Engineer: The target is the PapB/FocB family fimbrial expression transcriptional regulator from Escherichia coli.

Target sequence: MCKDDTKCCPKINSNELYPGGVDEKHFLLLVSIAPIYSVNVYKSLRAYFVEGRSRRYICDNYKINNGYLTVSINKINNLHRSLIRILRYYV

Starting nanobody: QVQLQESGGGLVQAGGSLRLSCAASGNIDALLNAGWYRQAPGKEREFVAAIINGRITEYADSVKGRFTISRDNAKNTVYLQMNSLKPEDTAVYYCASLVYDYWGQGTQVTVSS

Modelled complex:
């Protein structure tokens, strides 16, 4: 199931979260668990994961360089991968 | 189920201050990601302020510099300090638990000129 303001995502890769593929409540949980404390990093990641903005747009409109944005995106995807592995202990 | 209870609303003259409180019932951190919204008569509910992960704060442009959101971790309570109030701040103010989608009943803030 894809978000309304993006082209339908045919399939979510279980090992990676794609731009625009994360709803707001899901994103807030990820931010809380990661954790993310910087307002600028939070806004940049929201623009990427929730709003589906390009890396170029984010670097141009937020005070973040592409290297640090990549590190931050990877932090969230690494958390995502860990959460997938943990689920079997709760089901 | 979690209930959110707002308090601190009332009538105040322009330029005055009010402090709103939102307390969450229960043993969960429902307000770790919390927000304040407001709705004036005939208008849509609008974002006022949010606190994310207990630390990151965001504000609507119309209130930035005048309003401060904060959280008391020990009491599971979120506050909205409202300074330099204007008649256009008149609205019902709602507290929300952003992850769990819980809402309070609202508290009326009226700013007279």
């Amino acid at each position: 199931m894809c978000k309304d303001d993006t082209k339908c995502c045919p399939k979510i890769n279980s090992n990676e979260l794609y731009p625009g593929g994360v709803d707001e409540k899901h994103f807030l949980l990820l931010v809380s668990i990661a954790p993310i404390y910087s307002v600028n990093v939070y806004k940049s990641l929201r623009a990427y994961f929730v709003e589906g903005r390009s890396r170029r747009y984010i670097c141009d409109n937020y005070k973040i360089n592409n290297g640090y944005l990549t590190v931050s995106i990877n932090k969230i995807n690494n958390l995502h991968r860990s959460l997938i592995r943990i689920l079997r202990y709760y089901v | 189920q979690v209930q959110l209870q707002e308090s601190g609303g009332g009538l105040v003259q322009a330029g005055g201050s009010l402090r709103l409180s939102c307390a969450a019932s229960g043993n969960i951190d429902a307000l770790l990601n919390a927000g304040w919204y407001r709705q004036a008569p005939g208008k849509e509910r609008e974002f006022v302020a949010a606190i994310i992960n207990g630390r990151i704060t965001e504000y609507a442009d119309s209130v930035k510099g005048r309003f401060t959101i904060s959280r008391d971790n020990a009491k599971n309570t979120v506050y909205l300090q409202m300074n330099s109030l204007k008649p256009e701040d008149t609205a019902v103010y709602y507290c929300a638990s952003l992850v769990y989608d819980y809402w309070g009943q609202g508290t009326q803030v009226t700013v007279s000129s």

Analyst: All structures and binding outcomes here are computed predictions, not laboratory measurements.

Engineer: What happens with Ile52Leu and Ile56Leu in the binder's CDR2?

Analyst: Ile52 rests against target Leu28 and Tyr42, and Ile56 against target Tyr37, Ser38, Val39 and Tyr42. The calculation disfavors this candidate and cannot place it reliably. Leucine is similarly hydrophobic, so shape may matter, but neither change is isolated.

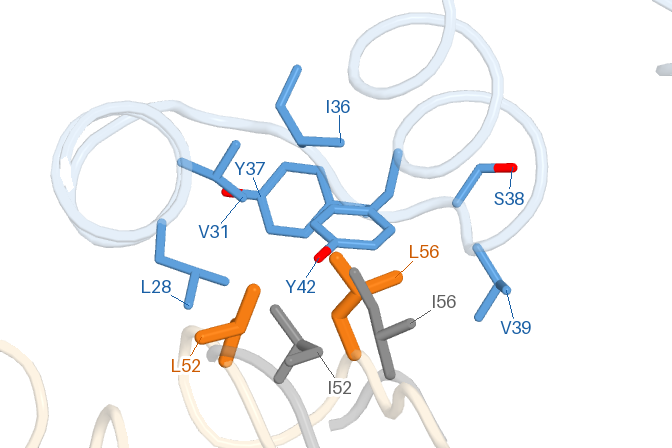
Ile52Leu and Ile56Leu near target Leu28, Val39 and Tyr42, with old side chains gray, new ones orange and target residues blue. These views use one predicted model apiece and draw its polar contacts as dashes; the text goes by what most predictions agree on, which may be fewer bonds.

Engineer: And Leu31Phe in CDR1?

Analyst: Leu31 has no consistent target contact, yet the candidate is expected to be a weaker binder. Its placement is uncertain, and the contacts offer no explanation.

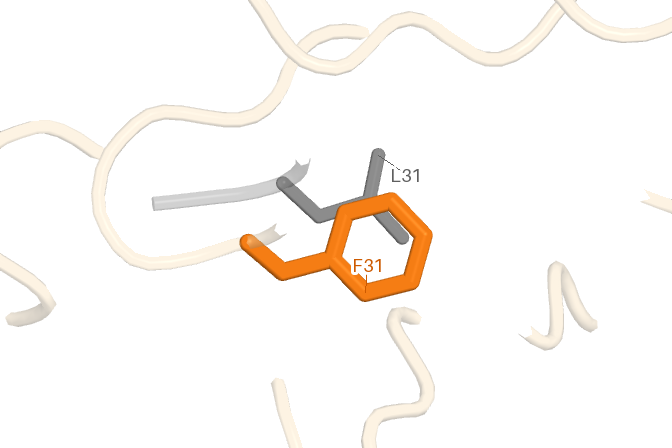
Leu31Phe, with no target residue near enough to draw.

Engineer: What about Asn33Pro in CDR1 with Ile56Leu?

Analyst: Asn33 hydrogen-bonds to target Ser32, and Ile56 covers the patch around target Val39. This pair is favored by the calculation and becomes the parent for further changes. Pro33 meets target Leu28 and Ser32, while Leu56 keeps target Val39 and Tyr42. Binder Ile52 trades target Leu28 and Tyr42 for Val31, and binder Val99 loses target Leu28. Proline may steady the loop, though the credit cannot be divided.

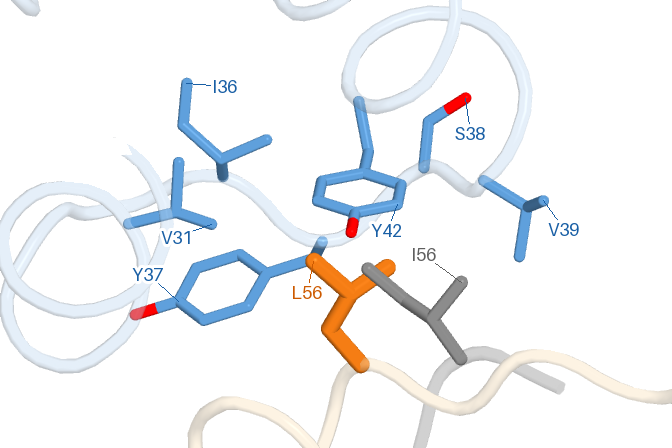
Ile56Leu beside target Val39 and Tyr42.

Engineer: How does Ile52Asn fare with Tyr100Phe in CDR3?

Analyst: Ile52 lies against target Val31, and Tyr100 grazes target Leu29. The calculation strongly disfavors the pair. No reliable arrangement emerges, perhaps because a polar amide suits the hydrophobic contact at 52 poorly.

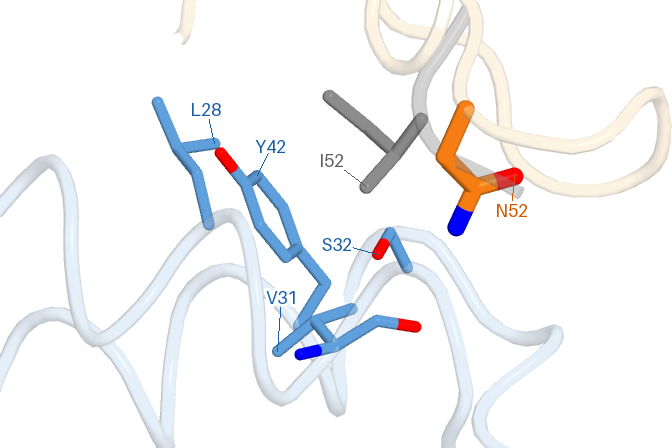
Ile52Asn overlaid on the parent's pose, near target Val31 and Tyr42.

Engineer: And Asn53Arg in CDR2 with Leu98Trp in CDR3?

Analyst: Asn53 hydrogen-bonds to the target backbone at Val31, Ala34 and Ile36 and leans on target Ser32. Leu98 skims target Lys25 and Leu28. A much weaker binder is expected, with no dependable placement. Arginine is probably too long for those bonds, and tryptophan's bulk may also hurt.

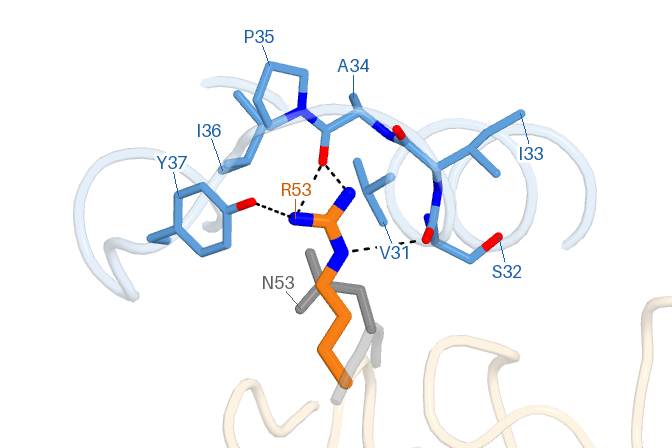
Asn53Arg near target Val31, Ala34 and Ile36.

Engineer: What do Asn53Leu and Leu56Gln do?

Analyst: They replace that backbone-bonding amide and the leucine against target Val39 and Tyr42. The candidate is heavily disfavored by the calculation, and its position is unresolved. Leucine's side chain cannot hydrogen-bond, while glutamine brings polarity to a hydrophobic contact, so either could be responsible.

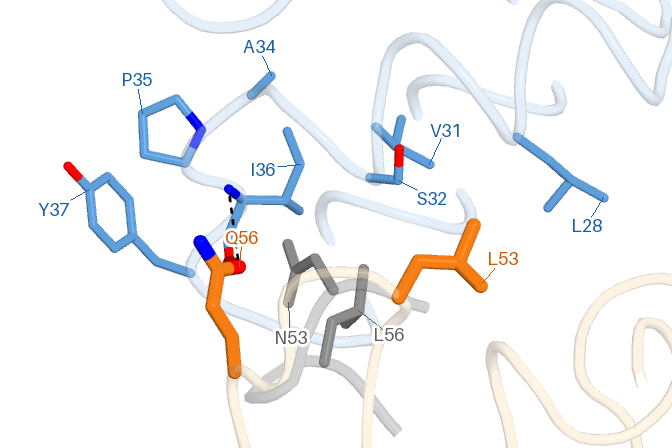
Asn53Leu and Leu56Gln near target Val31, Ile36 and Tyr37.

Engineer: How about Asn53Glu with Glu58Met, also in CDR2?

Analyst: Asn53 holds the target backbone, whereas Glu58 only brushes target Tyr42, Lys43 and Arg46. This is expected to be a far weaker binder, without a trustworthy pose. Glutamate cannot donate hydrogen bonds as asparagine does, and methionine removes a charge near basic target residues. Both may contribute.

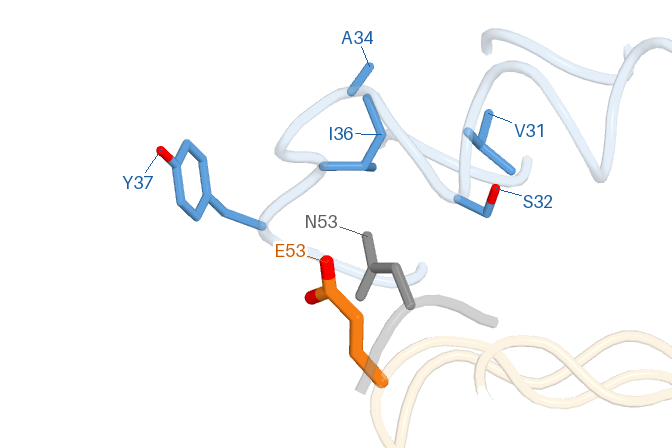
Asn53Glu near target Val31, Ala34 and Ile36.

Engineer: And Asn53Thr with Tyr100Leu?

Analyst: Asn53 has its backbone bonds, and Tyr100 its light touch on target Leu29. The calculation disfavors the candidate. Thr53 keeps target Ser32 but loses the bonds, and Leu100 makes no lasting contact. Binder Ile52 gains target Tyr42, while binder Pro33 loses target Ser32. Threonine seems to fit without replacing the amide's bonding.

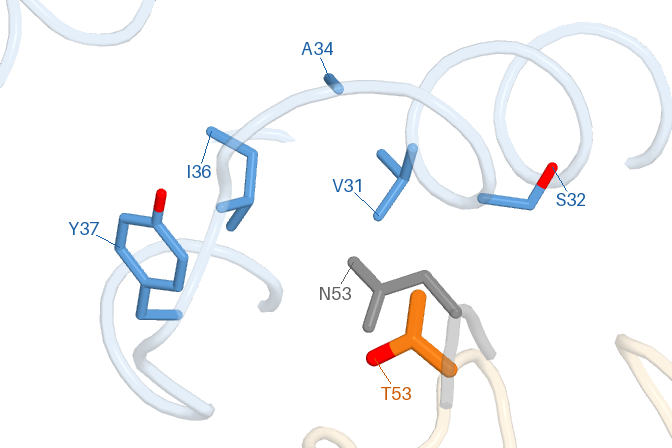
Asn53Thr beside target Val31, Ser32 and Ile36.

Engineer: What comes of Asn53Phe and Arg55Trp?

Analyst: Asn53 bonds to the target backbone, and its CDR2 neighbor Arg55 lies against target Tyr37. The pair is strongly disfavored by the calculation, with no settled pose. Lost hydrogen bonds and crowding by the rings are plausible causes.

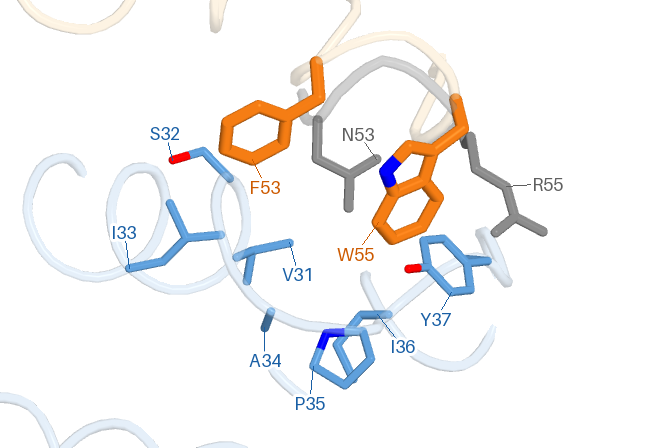
Asn53Phe and Arg55Trp overlaid on the parent's pose, near target Ser32, Ile36 and Tyr37.

Engineer: What about Ile52Leu with Glu58Asp?

Analyst: Ile52 contacts target Val31, and Glu58 just reaches target Tyr42, Lys43 and Arg46. A stronger binder is expected, so both changes enter the parent. Leu52 settles against target Tyr42, and Asp58 forms a salt bridge with target Lys43. Binder Leu56 adds target Ile36, Tyr37 and Ser38, while binder Pro33 leaves target Leu28 and Ser32. The shorter acid may position its charge better. Both leucines from the first candidate are now present, suggesting that their effect depends on context.

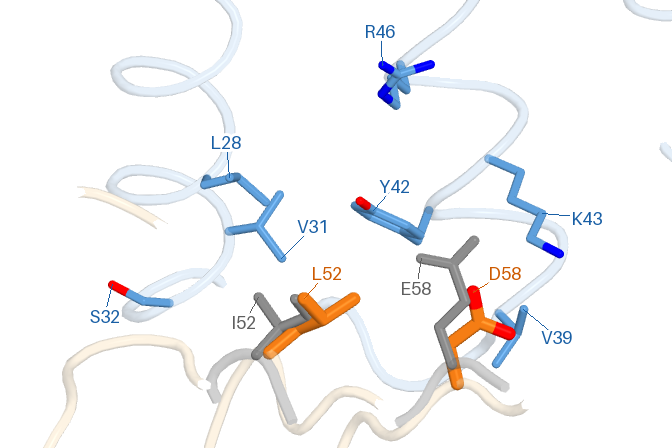
Ile52Leu and Glu58Asp near target Tyr42 and Lys43.

Engineer: And Asp58Gly with Leu98Glu?

Analyst: Asp58 pairs with target Lys43, and Leu98 grazes target Lys25 and Leu28. The calculation sharply disfavors this candidate and leaves its placement uncertain. Removing the salt bridge may be costly, as may putting a charge beside target Leu28.

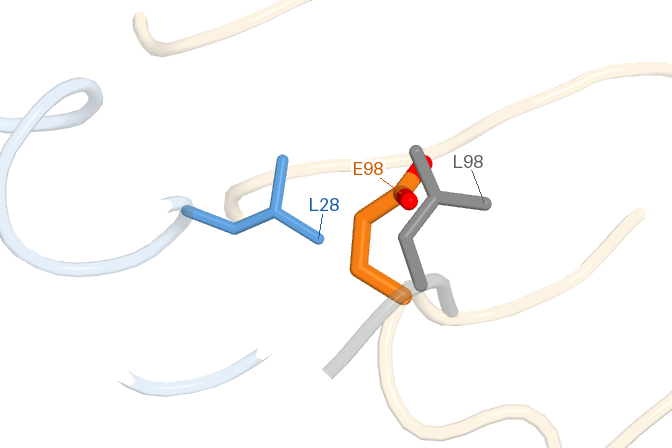
Leu98Glu overlaid on the parent's pose, near target Leu28.

Engineer: What does Ala34Ser in CDR1 do?

Analyst: Binder Ala34 has no regular target contact. Predicted binding is about the same, and the parent stays. Serine likewise finds no partner on the target.

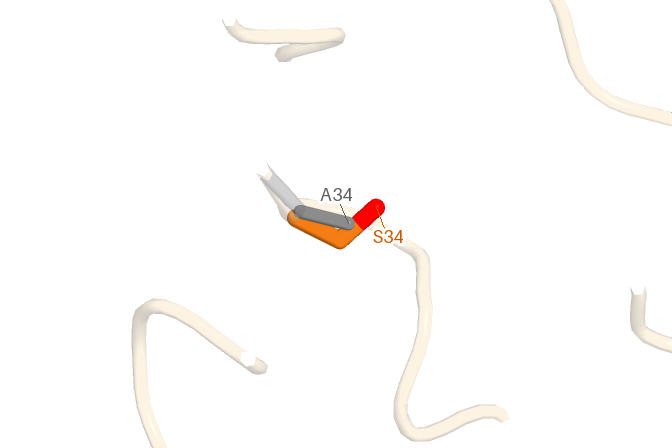
Ala34Ser, with no target residue within drawing range.

Engineer: How about Leu32Phe in CDR1 with Asn53Asp?

Analyst: Leu32 lacks a stable target contact, while Asn53 makes the backbone bonds. The candidate is expected to be a much weaker binder and cannot be positioned with confidence. Aspartate has asparagine's shape without its donor group, which suggests that donation matters, although Phe32 comes with it.

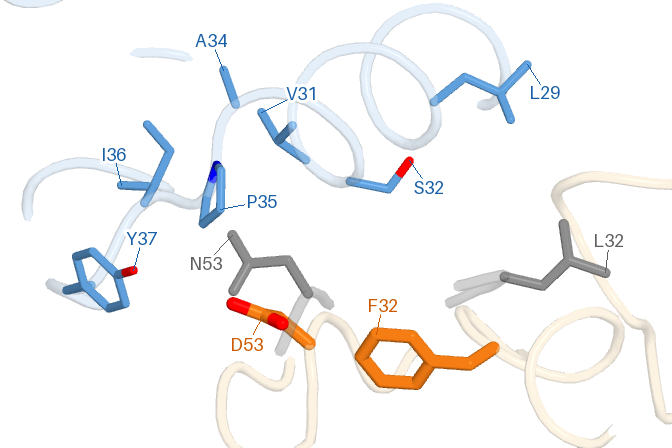
Asn53Asp and Leu32Phe near target Leu29, Val31, Ala34 and Ile36.

Engineer: And Leu31Glu with Val99Met?

Analyst: Leu31 has no persistent target contact, and Val99 in CDR3 sits against target Leu29. The calculation strongly disfavors them, giving no reliable complex. Methionine may be too long there, but the earlier Leu31Phe result suggests that position 31 could also contribute.

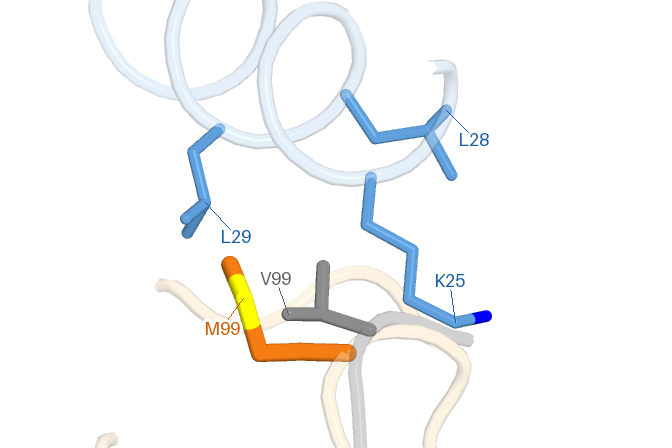
Val99Met overlaid on the parent's pose, near target Lys25, Leu28 and Leu29.

Engineer: What happens with Asp29Phe in CDR1?

Analyst: Asp29 does not consistently touch the target. The calculation shows no clear preference, so the parent is kept. Phe29 stays out of contact too, which probably explains the indifference.

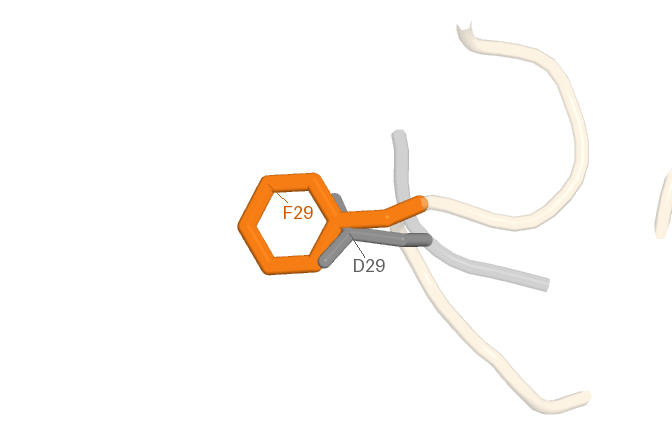
Asp29Phe, with no target residue close enough to show.

Engineer: What about Leu32Phe with Gly54Pro in CDR2?

Analyst: Neither original residue keeps in contact with the target. The pair is favored by the calculation and carried forward. Phe32 remains unengaged and Pro54 only brushes target Ser32, so contacts explain little. Proline might stiffen the loop beside binder Asn53. Phe32's acceptance here also points toward Asn53Asp as the problem in the earlier pairing.

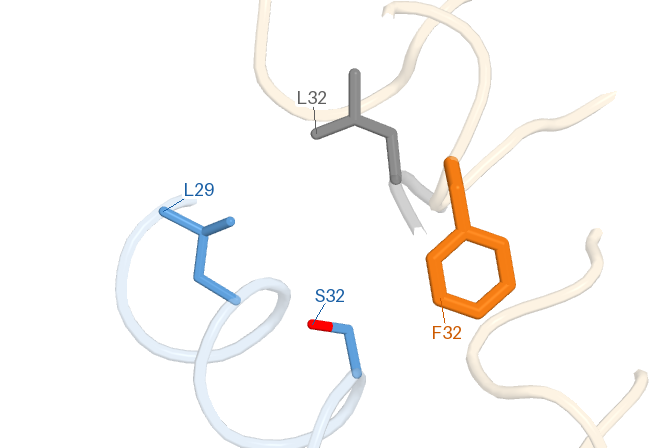
Leu32Phe near target Leu29 and Ser32.

Engineer: And Asp58Pro?

Analyst: Asp58 makes the salt bridge to target Lys43. A far weaker binder is expected. Pro58 touches target Val39 instead, which apparently cannot offset the lost charge pairing, and proline may also distort the backbone.

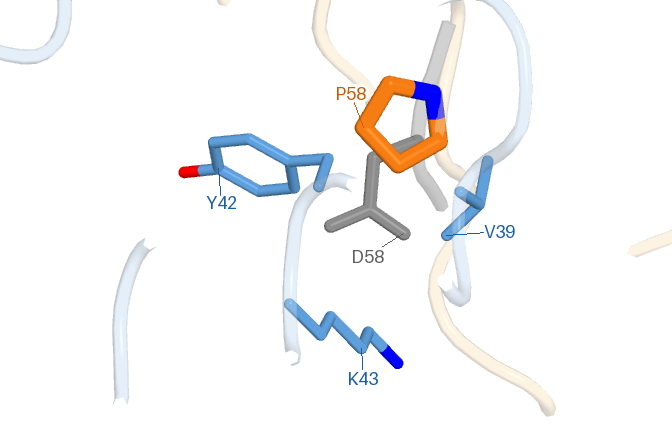
Asp58Pro near target Val39, Tyr42 and Lys43.

Engineer: How does Leu98Pro fare?

Analyst: Leu98 lightly touches target Lys25 and Leu28. The calculation favors this candidate, making it the parent. Pro98 merely grazes target Lys25, but binder Val99 gains target Leu28, and binder Tyr100 settles onto target Leu29. Binder Asp101 loses its salt bridge to target Lys25, and binder framework Lys64 approaches the like-charged target Lys43. Better hydrophobic packing from a reshaped CDR3 may outweigh those costs.

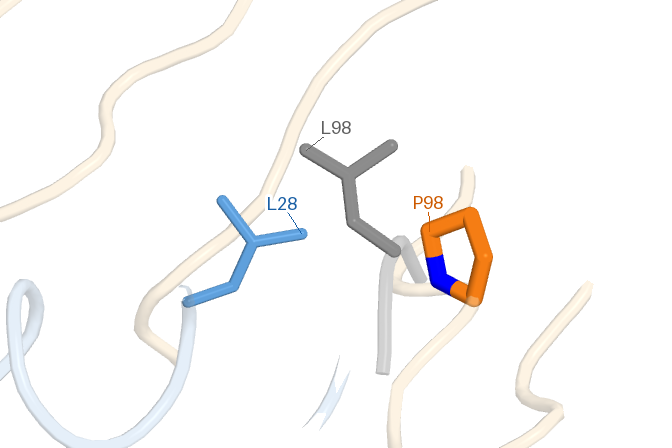
Leu98Pro near target Leu28.

Engineer: Which design is best overall?

Analyst: That candidate, which carries Leu32Phe, Asn33Pro, Ile52Leu, Gly54Pro, Ile56Leu, Glu58Asp and Leu98Pro. It is expected to be a much stronger binder than the starting design, with a confidently modelled interface.

Final sequence: QVQLQESGGGLVQAGGSLRLSCAASGNIDALFPAGWYRQAPGKEREFVAAILNPRLTDYADSVKGRFTISRDNAKNTVYLQMNSLKPEDTAVYYCASPVYDYWGQGTQVTVSS

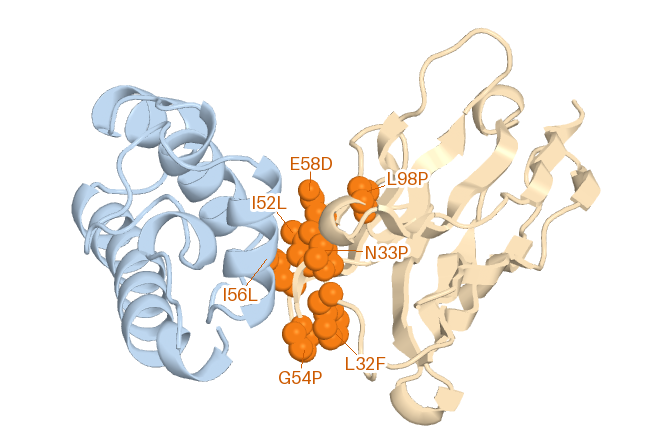
The final complex, with the target pale blue, the binder pale orange and side chains that differ from the start as orange spheres.

Engineer: What does this target want from a binder?

Analyst: The predictions favor a CDR2 anchored by Asn53, whose small amide bonds to the target backbone at Val31, Ala34 and Ile36. Every candidate replacing it is disfavored, though each carries another change too. Around it, they favor aliphatic side chains, with Leu52 on target Tyr42 and Leu56 across target Ile36 to Val39 and Tyr42, plus a short acid at 58 facing target Lys43. Binder Arg55 lies against target Tyr37.

In CDR3, Val99 and Tyr100 supply hydrophobic surface for the target's Leu28 and Leu29 patch. Prolines at binder positions 33, 54 and 98 accompany gains, possibly by shaping the loops, but only Leu98Pro is isolated.

The predictions argue against proline at binder position 58 and phenylalanine at 31. With less certainty, because the changes are paired, they also discourage polar residues at 52 or 56, other uncharged residues at 58, tryptophan or glutamate at 98, and bulkier side chains at 55 or 99.